The starting design was a 125-residue nanobody with no well-defined place on its target, a DUF4325 domain-containing protein from Flavobacteriaceae. All structures were predicted, and the effect of each substitution was judged from the modelled interface rather than measured. Residues are numbered sequentially along each chain, not by an antibody scheme.

Target sequence: MIQIELNKKYGPVISDEESKLIYDELINLIDNNKTVKLNFKDIITMSTKSAKRIFGEIYFKMKPEDFYNRIIIENASSILQEIIYDSIINYSEGENK

Starting nanobody: QVQLVETGGGLVQAGGSLRLSCAASGRFFPLYTMAWFRQAPGTEREFVALIDFGGRTLYADSVKGRFVISRDNDKNMAYLQMNSLKSEDTAIYYCGALDILTTRLPGLREEVKYWGQGTQVTVSS

Predicted complex (target, then binder):
């Protein structure tokens, strides 16, 4: 299992550029059959665009059993949880157009 | 905070069908993964099916192809359509709610945040 301490790598606000790096790292780990723990401790916020990039494609590309076994999200604030939820839901609805 | 109430249980003959409903109170129902568990006498509560916030589903092997989980976020409802019922499906059925970020397959039962009180399903031969 690979642990990513997001605050230590990227600081308390995840930028759009950093969301690309996070996504690329996740895809690489997933392709190498790793389990990934994302620790959102002390992450204040990120944009919905960033959350869509990180989670949207992975949520829809991975089989549900793989997603829930291999992607572990910890310590996200309630505000950040809503951003992630909205970004996944809006990603699904918007990507059909 | 969140209350879950199951309905739709009852007595049914083998080969029959039932539809269970789970009514949820609470503002943030769309954020929850909804799941059904069941417990037969003398056994532990076991996973039956789940449906996540995005509508993706997972089933226990013993019910795959016979049961269908669904949800209606506008009505704060989750449903379990049970077809081709067998005597081994006899159990108390519980709905449960999990946070979107704590839904994980290892230890799923222990991660359930809110449980309903259950509804009895009895399948007679």

Each trial altered the parent, meaning the best design up to that point. The first combined L58→F in the binder's CDR2 with R104→E in CDR3, and predicted affinity fell. One substitution enlarged a hydrophobic side chain and the other reversed a charge, but neither design had a reliable pose from which to read a cause.

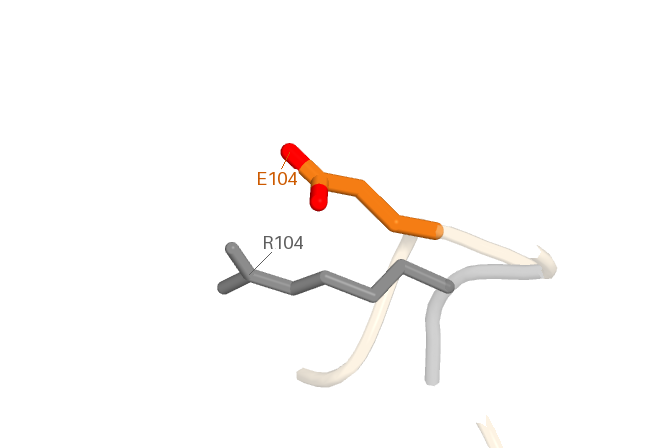
R104→E, with the parent laid onto the variant's pose and no target residue near enough to draw; close-ups show old side chains in gray, new ones in orange and target residues in blue. Throughout, dashed lines are the polar contacts of just the one model drawn; the text follows the consensus of the predictions, so the two can differ.

T33→V in CDR1 together with R56→D in CDR2 was predicted to be deleterious. The pair removed a hydroxyl and turned a positive charge negative, and the binder's placement stayed uncertain.

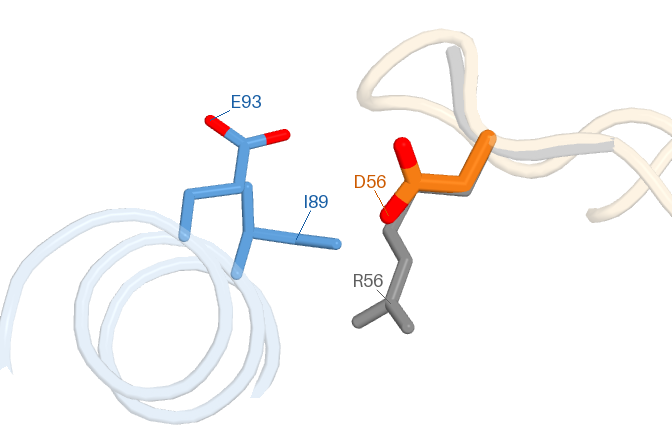
R56→D near target I89 and E93, with the parent laid onto the variant's pose.

Pairing P30→A in CDR1 with L101→D in CDR3 was expected to hurt. Alanine loosens a backbone constraint and aspartate is costly to bury, but there were no dependable contacts to implicate either.

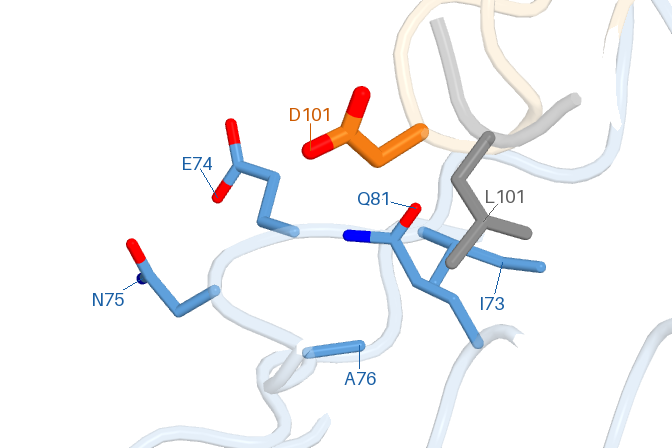
L101→D with target I73, E74, N75, A76 and Q81.

A variant carrying F53→L and R56→Q, both in CDR2, was predicted to bind worse. It gave up an aromatic ring and a charge without settling on a site, so the starting design remained the parent.

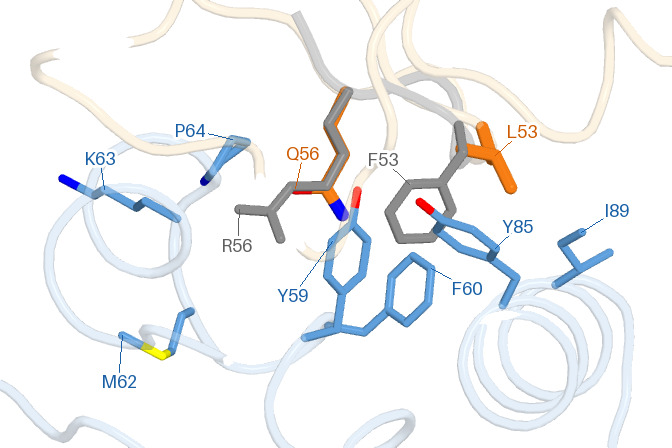
R56→Q and F53→L with target residues including Y59, P64, Y85 and I89.

With I100→F and E111→N in CDR3, predicted affinity rose. A defined pose emerged, in which F100 lay against Y85 and I88 on a target helix, while N111 made no persistent contact. An aromatic ring plausibly suited that hydrophobic surface, although the two substitutions were not tested apart. Both were carried forward.

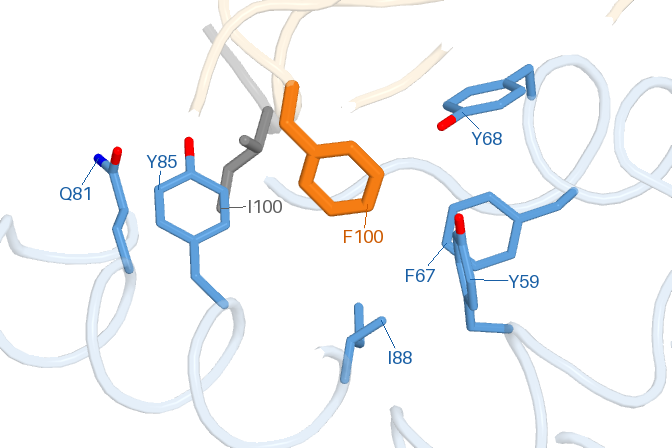
I100→F with target Y59, F67, Y68, Q81, Y85 and I88.

The CDR2 pair D52→M and G54→Q was predicted to be strongly deleterious. In the parent, D52 packed against and hydrogen-bonded to target Y59 and Y68, while G54 only grazed Y59. The variant had no dependable pose. Methionine could not replace those hydrogen bonds, and glutamine may have crowded the site.

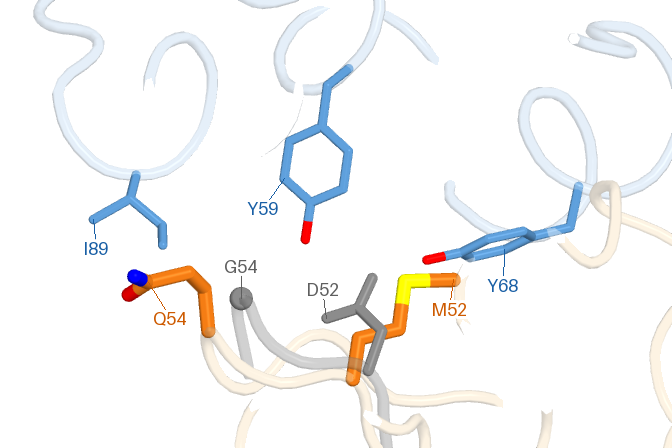
D52→M and G54→Q with target Y59, Y68 and I89, the variant laid onto the parent's pose.

L101→P in CDR3 lowered predicted affinity sharply. The leucine had rested on target I73 and Q81, and with proline the binder's position became uncertain. Shorter reach and a constrained backbone could each have been responsible.

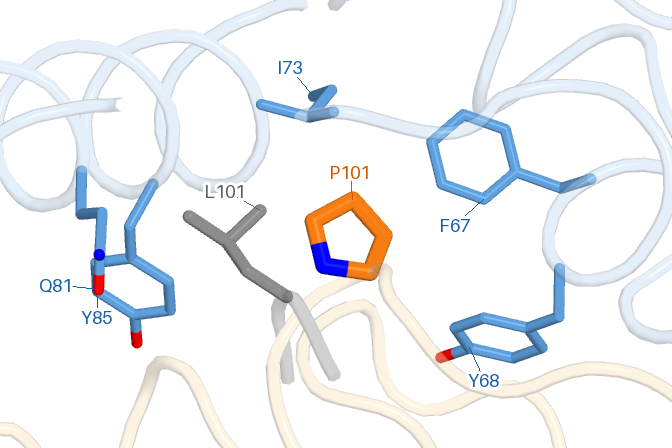
L101→P with target F67, Y68, I73, Q81 and Y85.

On its own, D52→I in CDR2 was expected to hurt greatly. Isoleucine offered nonpolar packing but no partner for the hydroxyls of target Y59 and Y68, and the pose was no longer defined. This suggested that the aspartate's polar contacts mattered.

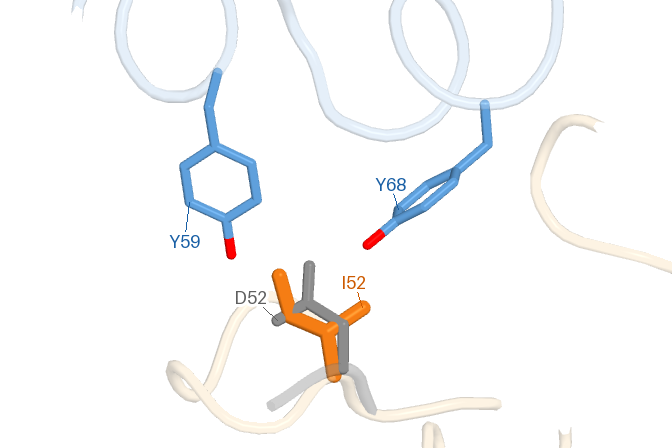
D52→I with target Y59 and Y68, the variant laid onto the parent's pose.

L101→F in CDR3 was predicted to bind much better. Phenylalanine kept the leucine's contacts with target I73 and Q81 and also reached I84 and Y85. The broader ring apparently filled a largely hydrophobic space between a strand and a helix that leucine had only partly occupied. This variant became the parent.

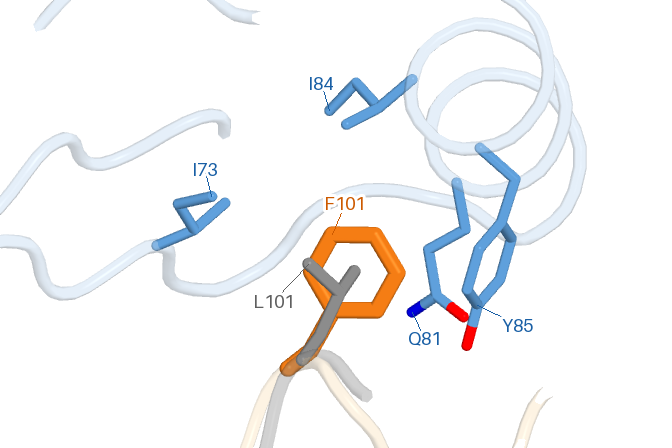
L101→F with target I73, Q81, I84 and Y85.

Predicted affinity fell steeply with L58→K in CDR2. The leucine had lain against target P64 and E65, whereas the lysine variant found no reliable placement. Although a nearby glutamate might seem to invite a positive charge, nonpolar packing appeared to be worth more here.

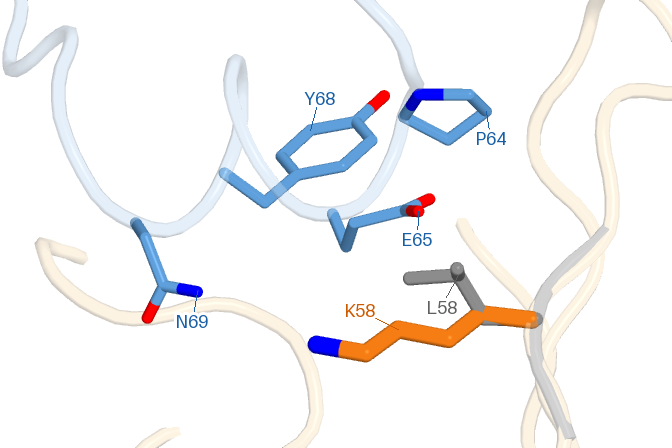
L58→K with target P64, E65, Y68 and N69, the variant laid onto the parent's pose.

F101→L with L105→I, both in CDR3, was predicted to bind far worse. Returning to leucine at 101 gave up target I84 and Y85, undoing the earlier gain. I105 still touched target Y68 and N69, but lacked the leucine's contact with E65 and its backbone-to-backbone hydrogen bond with Y68. The binder's F100 also gained target I84 while losing Y59 and Y68, so the disturbance spread beyond the substituted positions.

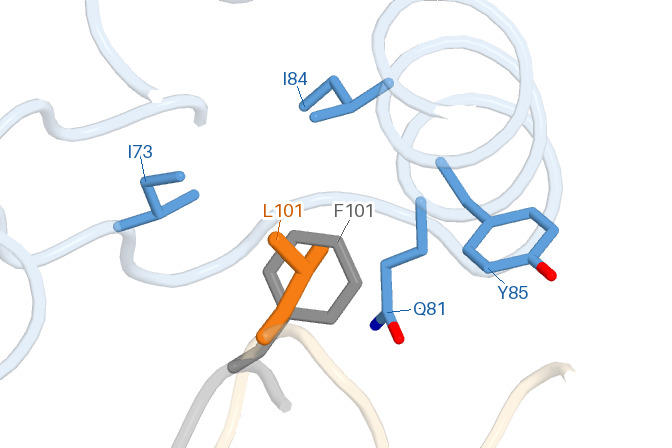
F101→L with target I73, Q81, I84 and Y85.

Combining F53→Y in CDR2 with F101→Y in CDR3 was expected to hurt badly. In the parent, F53 covered target Y85, I88 and I89, and F101 spanned I73, Q81, I84 and Y85. Adding a hydroxyl to each ring left the pose unresolved, perhaps because one or both sites had no room or partner for a polar tip.

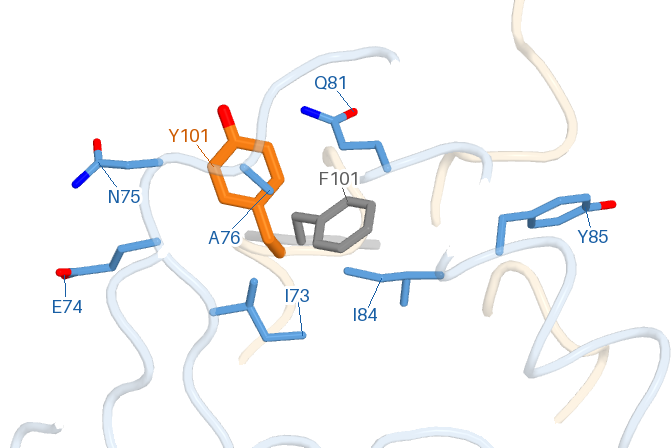
F101→Y with target residues including I73, Q81, I84 and Y85.

L58→V in CDR2 together with R104→W in CDR3 was predicted to be beneficial. Valine preserved the packing on target P64 and E65. Where arginine had touched only target I72, tryptophan lay against M1, N69 and I72 and hydrogen-bonded to the backbone of N69, though the binder's P106 lost its contact with N69. An indole offers both a broad face and a hydrogen-bond donor, which may explain the gain, but valine's share was not isolated. Both entered the parent.

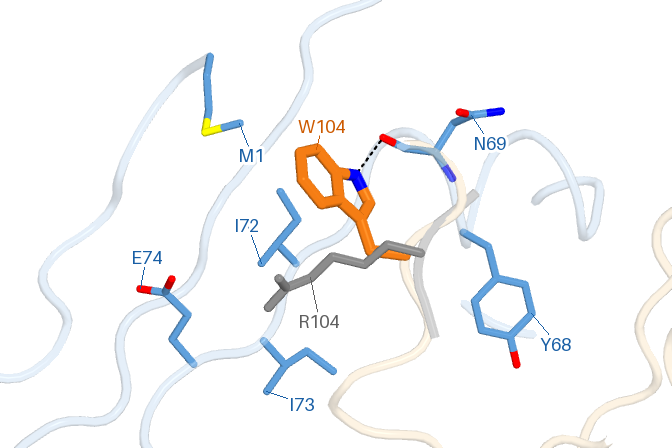
R104→W with target M1, Y68, N69, I72, I73 and E74.

D52→N in CDR2 caused a large fall in predicted affinity. Asparagine nearly matches aspartate in shape, yet the pose that had included hydrogen bonds to target Y59 and Y68 was lost. Taken with the methionine and isoleucine variants, this pointed to a need for the charged carboxylate, with both oxygens able to accept hydrogen bonds.

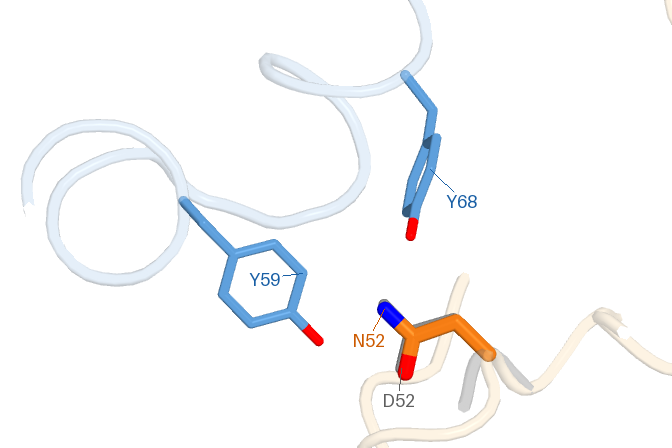
D52→N with target Y59 and Y68, the variant laid onto the parent's pose.

The variant with V58→N in CDR2 and F101→S in CDR3 was predicted to bind much worse. Small polar groups replaced the valine on target P64 and E65 and the ring spanning I73, Q81, I84 and Y85, and no clear pose remained. Loss of hydrophobic packing at either site was a likely cause.

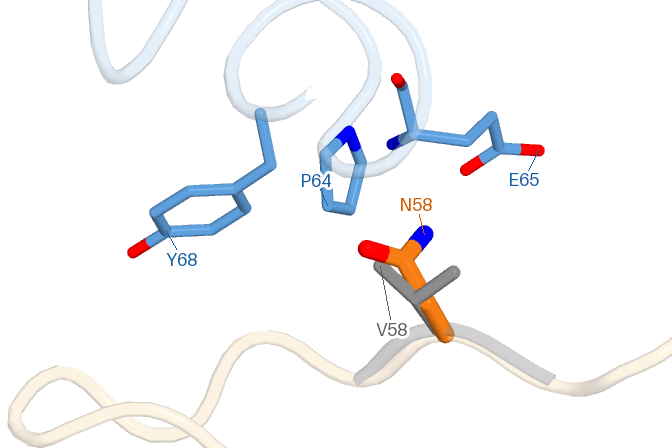
V58→N with target P64, E65 and Y68, the variant laid onto the parent's pose.

T103→L and L105→I in CDR3 were together predicted to be highly deleterious. Both original residues had pressed against target Y68, with L105 also bonding to its backbone and touching E65 and N69. The variant could not be placed reliably. Isoleucine branches close to the backbone and may have distorted the loop, but it was never tried alone.

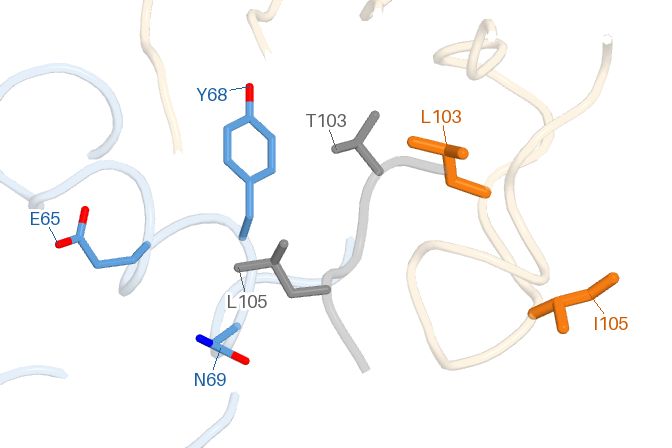
L105→I and T103→L with target E65, Y68 and N69, the variant laid onto the parent's pose.

F53→W in CDR2 was expected to hurt severely. Phenylalanine had sat on target Y85, I88 and I89, whereas the tryptophan variant had no settled position. The larger ring system probably did not fit this patch.

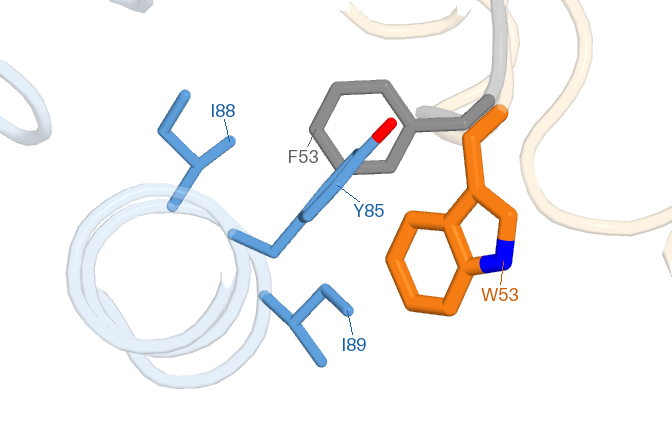
F53→W with target Y85, I88 and I89, the variant laid onto the parent's pose.

The best design overall carried L58→V, I100→F, L101→F, R104→W and E111→N. It had a well-defined modelled interface and was predicted to bind far better than the starting nanobody.

Final nanobody: QVQLVETGGGLVQAGGSLRLSCAASGRFFPLYTMAWFRQAPGTEREFVALIDFGGRTVYADSVKGRFVISRDNDKNMAYLQMNSLKSEDTAIYYCGALDFFTTWLPGLRENVKYWGQGTQVTVSS

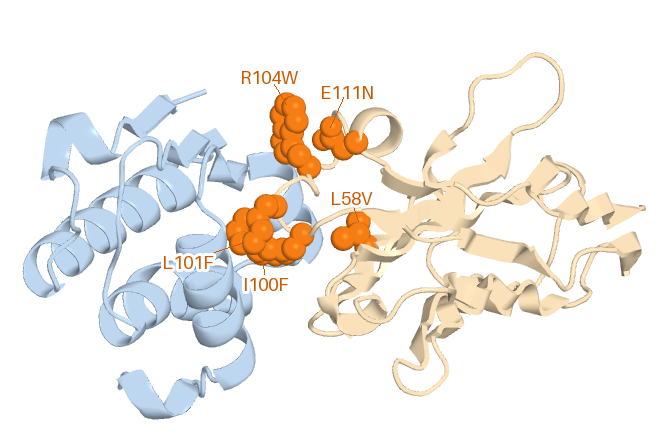
The final complex, with the target in pale blue, the binder in pale orange and side chains that differ from the start as orange spheres.

The predictions favored a binder that covered the target's hydrophobic helical surface with phenylalanines: F53 on Y85, I88 and I89, F100 on Y59, F67, Y68, Y85 and I88, and F101 on I73, Q81, I84 and Y85. They also favored aspartate at binder position 52, hydrogen-bonded to target Y59 and Y68. Around this core, the preferred design had leucine or valine at 58 against target P64 and E65, tryptophan at 104 by target M1, N69 and I72, and T103 and L105 against target Y68, with L105 bonded to its backbone. The binder's R56 added hydrogen bonds to the backbone of target Y59 and M62, and its L31 touched target Y85.

In the binder, the predictions argued against replacing D52, even with asparagine, and against lysine at 58, tryptophan at 53, and proline or leucine at 101. On the weaker evidence of paired substitutions, they also disfavored polar groups at 53, 58 and 101, and isoleucine at 105.